# Designing a minibinder for a probable diguanylate cyclase/phosphodiesterase from Enterobacterales

Target sequence: MTINISSRDFSREGFADALEAKMINARLPTSLLGIECLETERILESPAALQGLEMLRLRGFGISLDDFGTGYSNISYLRRMPLDVIKLDRTLISEISSDTASRIIARSIIAMLKELDYTVLAEGVEDVETAKMLTGFGCDQAQGYFFARPLPEAGLDEWLSGIPDGLCWR

Starting binder: PSRARRVLARLAEVVIEVAEEGLDEESRNRFVFGDAEELLPLLGMEPDPGETPIERMYRILARLRQ

Modelled complex:
């Protein structure tokens, strides 16, 4: 699970410690909660924001970069931010089952990100064939509407625990 | 309620608290679950037109407590 927090908030001294304390009081592991990076250029311009993210990461909160592979993503973010999870945008993923060029690009990006020791999450996965291809490329997690129809108790447990048969859904 | 529901409810409570402690209106009104598009259908919920992200979090929490 990820949340969006303003860089102004997580730049404050002691924010990571306070958030960790809230997770401990709720009897939850910090690894259950991730921080999604918004305002990436603002963050890169702020030493306090970068340090706040490093402190959150050290406490076990996952740091995620969103929309990788769009016109707004920049490989320099990979080197400048303390990232754990890279989210591949739907536009990178949607055609991999039917378009050879899209498939080659996705495989190459995933291979690069895995070589850099990132966790890779694919967004907009809408069928099992796409999910199987992504797993074969080394993708760790996937999100998509294909599996999100009302099985509240069983579906929710599965969503929290990951996916059956070796597919990752987180 | 299932174990998963109780875990998510405790997590939602932490997230709401963090959002409400935010320094500005943008922090309080930001979307607090990045995965809400996947979570709402699993809970049998649909987005309400015009709801704020924090209002959605309170609806999610109420649903999880049922």
């Amino acid at each position: 699970m990820t949340i969006n927090i303003s860089s102004r908030d997580f730049s404050r001294e002691g924010f990571a410690d306070a958030l960790e304390a809230k997770m401990i009081n709720a009897r939850l592991p910090t690894s259950l909660l991730g921080i999604e990076c918004l305002e990436t250029e603002r963050i890169l311009e702020s030493p306090a924001a970068l340090q706040g993210l490093e402190m959150l990461r050290l406490r076990g909160f996952g740091i995620s970069l969103d929309d990788f592979g769009t016109g707004y993503s920049n490989i320099s973010y990979l080197r400048r931010m303390p990232l754990d999870v890279i989210k591949l945008d739907r536009t990178l993923i949607s055609e991999i089952s039917s378009d050879t060029a899209s498939r080659i690009i996705a495989r190459s990006i995933i291979a690069m990100l895995k070589e850099l020791d990132y966790t890779v999450l694919a967004e907009g996965v809408e069928d099992v064939e796409t999910a199987k291809m992504l797993t074969g490329f080394g993708c760790d997690q996937a999100q998509g509407y294909f599996f999100a129809r009302p099985l509240p108790e069983a579906g929710l447990d599965e969503w929290l625990s990951g996916i059956p048969d070796g597919l990752c859904w987180r | 309620p299932s174990r998963a529901r109780r875990v998510l409810a405790r997590l939602a409570e932490v997230v709401i608290e963090v959002a409400e402690e935010g320094l500005d209106e943008e922090s309080r009104n930001r979307f607090v679950f990045g995965d809400a598009e996947e979570l709402l259908p699993l809970l049998g919920m649909e987005p309400d037109p015009g709801e704020t992200p924090i209002e959605r979090m309170y609806r999610i929490l109420a649903r999880l407590r049922q």

All structures and binding outcomes here are computed predictions, not measurements.

## Round 1: Glu38 to Gln, Tyr58 to Arg

What do these two swaps in the binder do?

Result: They are predicted to be neutral, so the starting binder remains the working design. In helix 2, Gln38 rests against target Gln143 as Glu38 does, suggesting that this contact needs no charge. Position 58, in helix 3, has no lasting target contact.

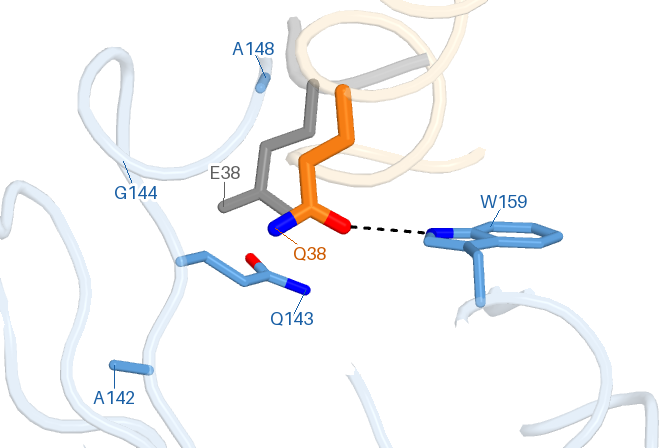
Glu38 to Gln near target Gln143 and Trp159, with the old side chain gray, the new one orange and target residues blue. Dashes in these pictures mark polar contacts in a single prediction; the text counts only contacts that most of the models share.

## Round 2: Phe31 to Tyr, Phe33 to Met, Glu37 to Ile

How do three helix 2 swaps fare?

Result: The variant ranks about level and is set aside. Phe31 only grazes the target, whereas Tyr31 meets target Ile5 and hydrogen-bonds to Asp9. Met33 gives up packing on target Met1, perhaps offsetting that gain.

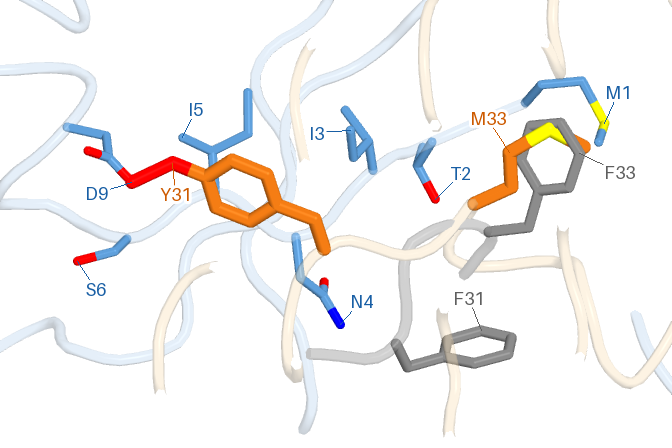
Phe31 to Tyr and Phe33 to Met near target Met1, Ile5 and Asp9, with the old binder overlaid on the new pose.

## Round 3: Ala4 to Met, Ser27 to His, Glu37 to Ile

What follows from these larger or greasier side chains?

Result: They are expected to hurt and are dropped. In helix 1, Ala4 fits against target Leu156, Asp157 and Leu160. Met4 loses Leu156, and binder Leu8 loses target Trp159, possibly through crowding. His27 also forfeits a hydrogen bond to target Asp9.

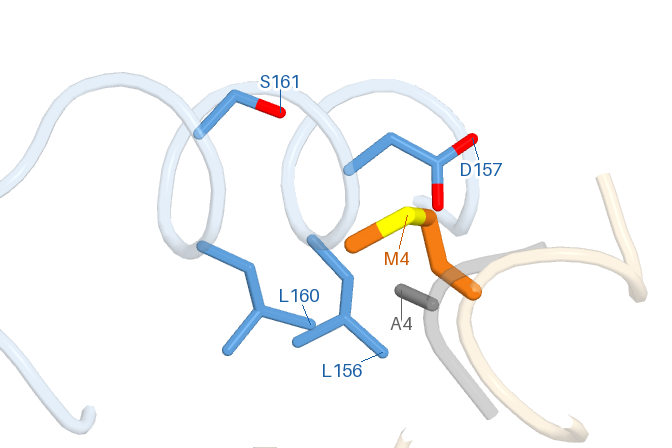
Ala4 to Met beside target Leu156, Asp157 and Leu160.

## Round 4: Leu8 to Met, Ser27 to Pro, Asp35 to Ser

How does the binder take this combination?

Result: It ranks far lower and is discarded. The binder sits differently, with Ser35 at target Gln141 instead of Met1. Of Leu8's hydrophobic partners, target Leu156, Trp159 and Leu160, Met8 keeps only the first. Pro27 may also distort helix 2.

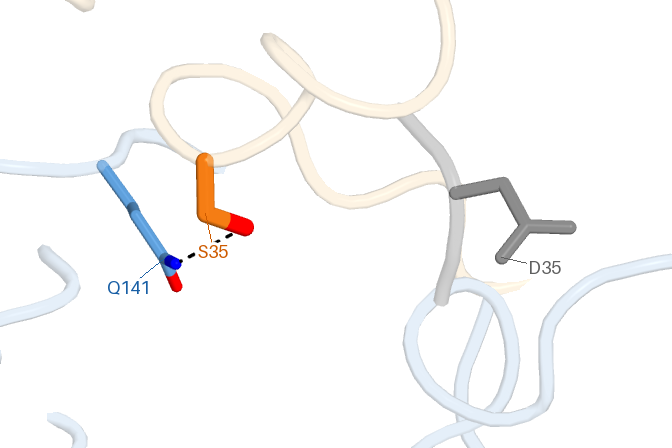
Asp35 to Ser beside target Gln141, with the old binder overlaid on the new pose.

## Round 5: Arg30 to Tyr, Glu37 to Tyr

Do two tyrosines in helix 2 matter?

Result: The pair is predicted to be neutral and is not kept. Both arginine and tyrosine at 30 merely brush target Asn4, and position 37 stays off the interface.

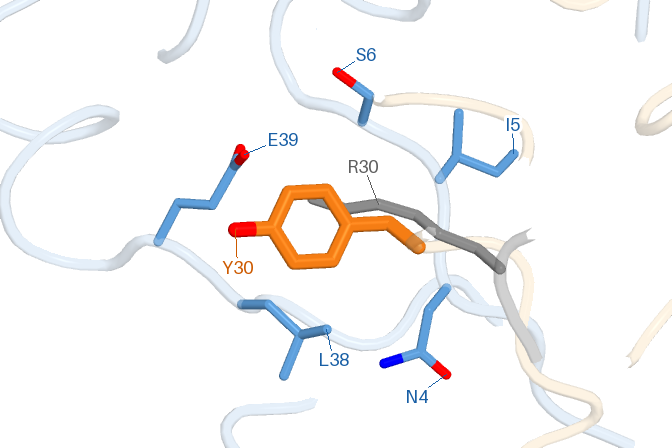
Arg30 to Tyr near target Asn4, Leu38 and Glu39.

## Round 6: Arg5 to Asp, Val14 to Ala, Ser27 to Glu

What comes of two added acids and a shortened side chain?

Result: The calculation strongly disfavors them, leaving the working design unchanged. No reliable pose emerges. Arg5's salt bridge to target Glu153 and Ser27's hydrogen bond to target Asp9 could both become repulsions, while Ala14 offers less than valine to target Lys22 and Met23.

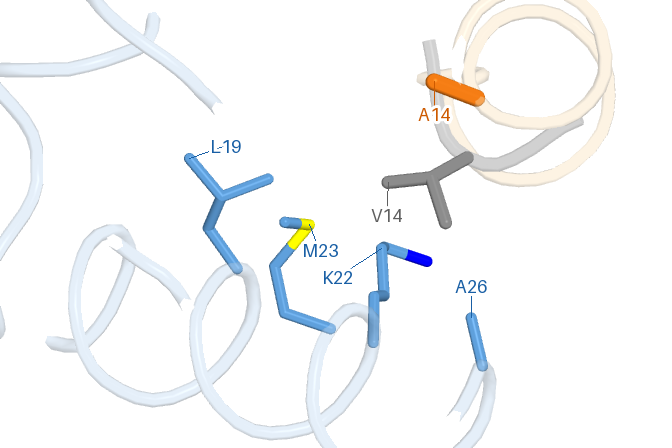
Val14 to Ala near target Lys22 and Met23, with the variant overlaid on the earlier pose.

## Round 7: Leu11 to Thr, Glu26 to Asp, Phe33 to Tyr

How does this set compare?

Result: It is predicted to be deleterious and is dropped. Leu11, in helix 1, contacts target Met1, Met23, Leu28 and Leu33, but the smaller, polar Thr11 reaches only Met1. That seems the likeliest cause, since Tyr33 retains its packing and Asp26 is no longer close to the like charge of target Glu39.

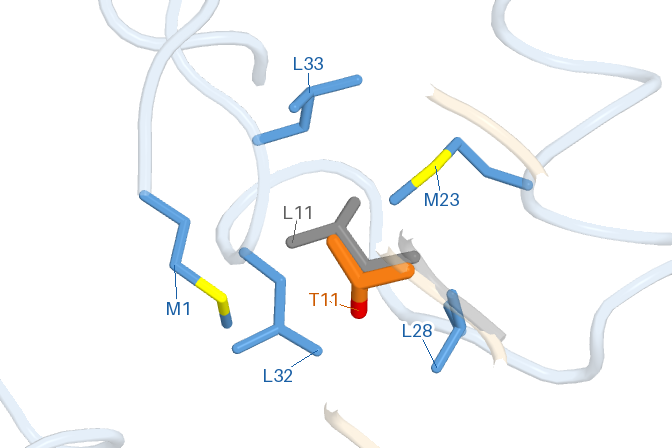
Leu11 to Thr among target Met1, Met23, Leu28 and Leu33.

## Round 8: Ala4 to Leu, Val14 to Pro, Glu21 to Asp

What happens with three swaps along helix 1?

Result: They are expected to hurt greatly and are not kept. The model cannot place the binder with confidence. Proline may break the helix, Leu4 may crowd alanine's site, and the shorter Asp21 may miss the salt bridge to target Lys22.

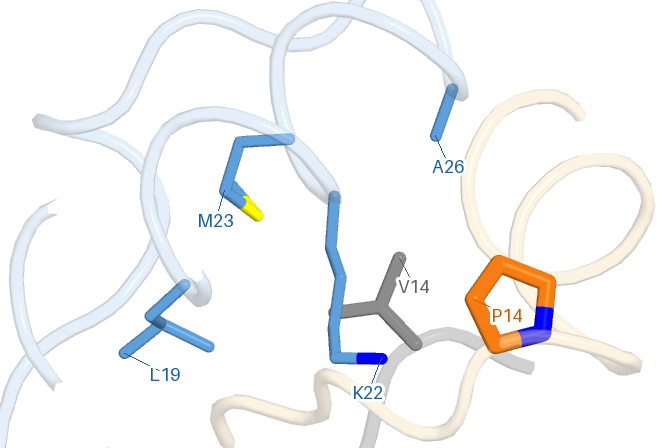
Val14 to Pro near target Lys22 and Met23, with the variant overlaid on the earlier pose.

## Round 9: Arg5 to Lys, Arg10 to Val, Asp24 to Tyr

What is the effect of replacing three charged residues?

Result: The variant ranks much lower, lacks a dependable pose and is discarded. Valine cannot supply Arg10's hydrogen bond to the backbone of target Ala26, nor tyrosine the salt bridge from loop residue Asp24 to target Arg8. Lys5 stays positive, but no swap can be singled out.

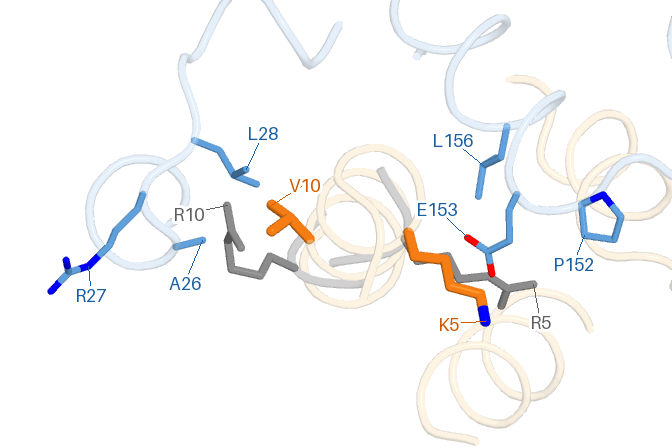
Arg10 to Val and Arg5 to Lys near target Ala26, Leu28 and Glu153, with the variant overlaid on the earlier pose.

## Round 10: Arg10 to Leu, Phe31 to Met, Leu39 to Ile

Where do these hydrophobic swaps lead?

Result: The ranking hardly moves, and the working design stays. Leu10 keeps target Leu28 but loses the Ala26 hydrogen bond, which therefore seems dispensable. Met31 gains target Ile5 and Asp9, while Ile39 trades target Trp159 for Met1.

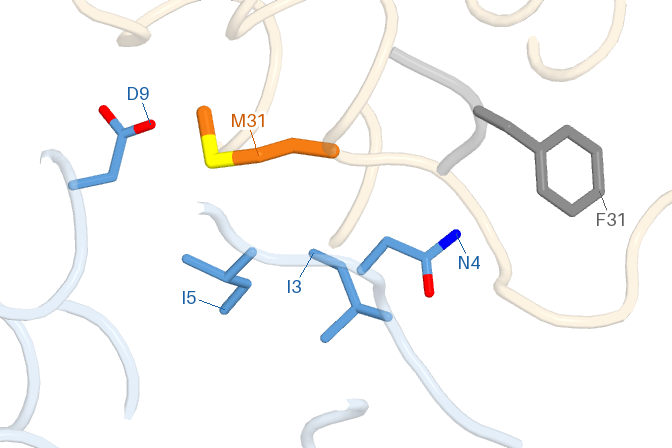
Phe31 to Met near target Ile5 and Asp9, with the old binder overlaid on the new pose.

## Round 11: Phe31 to Met, Glu38 to Gln, Leu42 to Arg

How do two familiar swaps fare alongside an arginine?

Result: The set is predicted to be beneficial and becomes the working design. Leu42, in helix 2, lies against target Trp159. Arg42 keeps that contact, adds target Leu151 and hydrogen-bonds to the backbone of Phe147. Met31 again meets target Ile5 and Asp9, and binder Asp35 gains a salt bridge to target Lys87. Arginine's reach may contribute, but it is not tested alone.

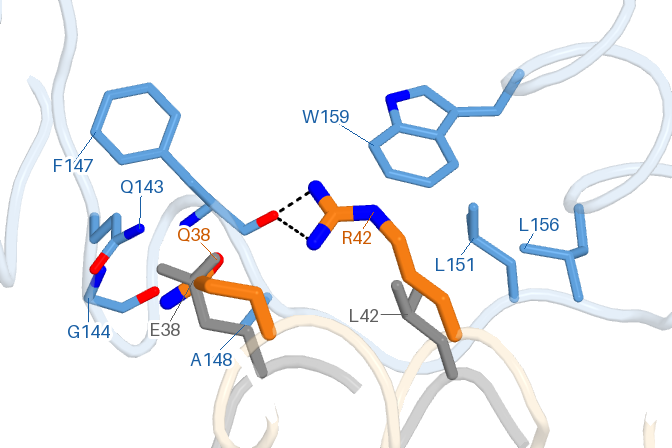
Leu42 to Arg and Glu38 to Gln near target Gln143, Phe147, Leu151 and Trp159.

## Round 12: Glu17 to Pro, Gly22 to Ser, Leu43 to Ala

What do swaps in both helices and their connecting loop bring?

Result: They are heavily disfavored by the calculation and dropped. Ser22 gains a hydrogen bond to target Asp9, but Pro17 loses glutamate's salt bridge to target Lys22 and may kink helix 1. Ala43 loses a slight touch on target Leu156.

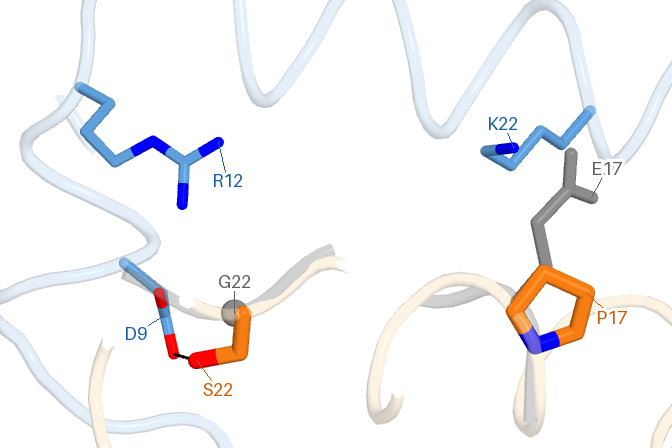
Glu17 to Pro and Gly22 to Ser near target Asp9, Arg12 and Lys22.

## Round 13: Ser27 to Thr, Phe33 to Gln, Ala36 to Val

How does helix 2 respond to this trio?

Result: The variant ranks higher and becomes the working design. Ser27's hydrogen bonds to target Ser6 and Asp9 disappear, as does Phe33's packing on target Met1. No new side chain holds a steady contact, so local contacts do not explain the gain. A shift in pose might: binder Arg3 now pairs with target Asp157, and Leu8 meets target Met1 and Trp159.

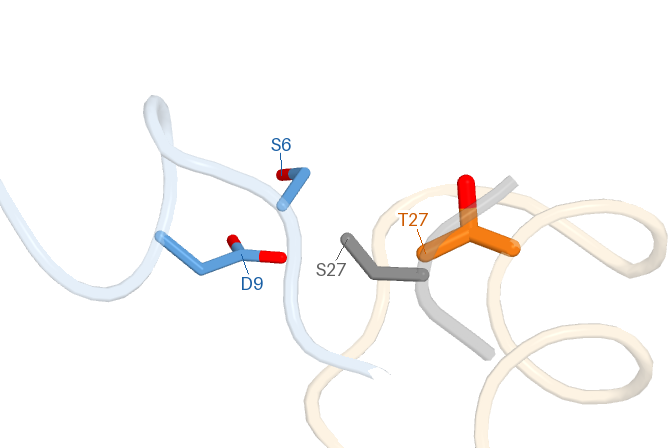
Ser27 to Thr near target Ser6 and Asp9.

## Round 14: Gln38 to Pro, Arg42 to Ile

What happens when these two helix 2 positions change again?

Result: The pair is predicted to be highly deleterious and is discarded. Both positions lose target Trp159, and Arg42's links to target Phe147, Leu151 and Asp165 vanish. The pose shifts, breaking helix 1's salt bridges to target Glu153 and Asp157. Proline and beta-branched isoleucine may both strain the helix.

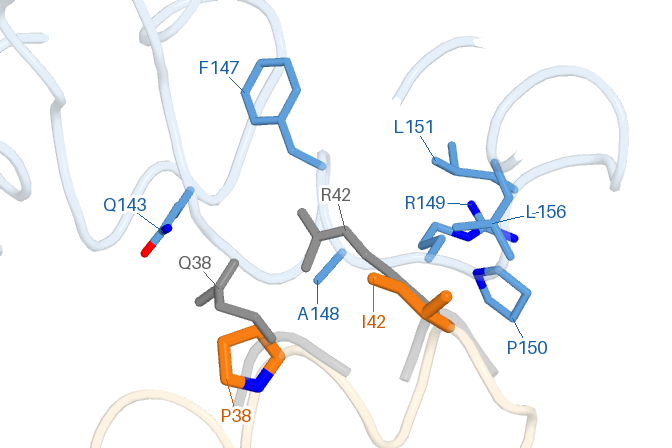
Arg42 to Ile and Gln38 to Pro near target Gln143, Phe147 and Leu151.

## Round 15: Leu23 to Glu, Arg63 to Glu

What do two new glutamates do?

Result: They are expected to help and join the working design. In the loop, Leu23 only skims target Arg8, whereas Glu23 forms a salt bridge with it. This plausibly explains the gain, although Glu63, away from the interface in helix 3, could act indirectly.

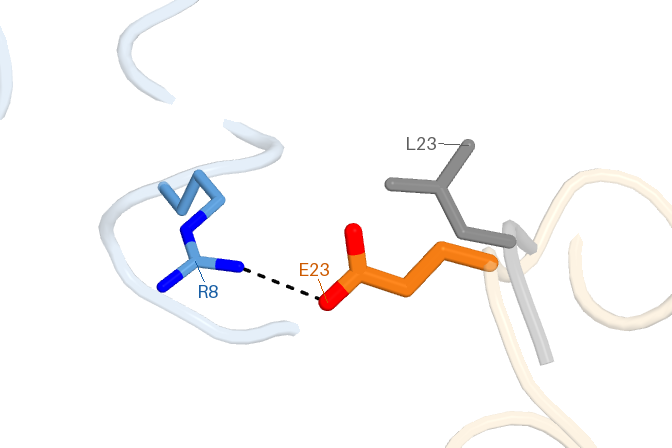
Leu23 to Glu beside target Arg8.

## Round 16: Val7 to Thr, Leu40 to Met, Arg42 to Leu

What changes when leucine returns to 42 in new company?

Result: The set is predicted to be neutral and is not adopted. Thr7 contacts target Leu160 as valine does, and position 40 stays off the interface. Leu42 loses the salt bridge to target Asp165 but keeps Leu151 and Trp159, suggesting that packing matters more than charge here.

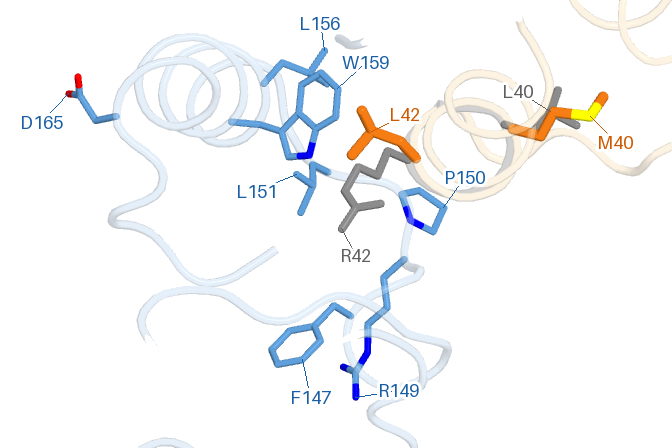
Arg42 to Leu and Leu40 to Met near target Leu151, Trp159 and Asp165.

## What this target wants from a binder

The best design carries the swaps from rounds 11, 13 and 15. It ranks far higher than the start, with a confidently predicted interface.

Final binder: PSRARRVLARLAEVVIEVAEEGEDEETRNRMVQGDVEQLLPRLGMEPDPGETPIERMYRILAELRQ

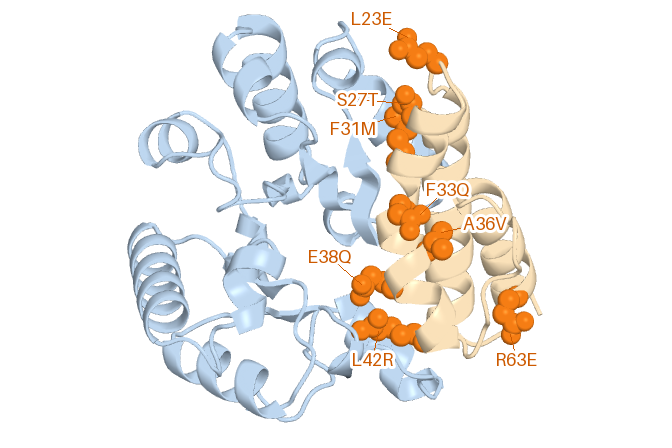
The final complex, with the target pale blue, the binder pale orange and side chains that differ from the start as orange spheres.

The predictions favor a hydrophobic face on helix 1: small Ala4 against target Leu156, Leu8 against Trp159 and Leu160, Leu11 against Met1, Met23 and Leu28, and Val14 against Lys22 and Met23. Complementary charges flank it, with binder Arg3 and Arg5 facing target Asp157 and Glu153, Glu17 and Glu21 facing Lys22, and the loop's Glu23 facing Arg8.

In helix 2, the favored design places Met31 on target Ile3, and Gln38 and Leu39 on Trp159. Position 42 accepts arginine or leucine packed against target Leu151 and Trp159.

The calculations disfavor variants with helical prolines, bulk at 4, smaller residues at 11 or 14, or an acid facing target Glu153. Every swap is tested in company, so these single-position lessons remain inferences.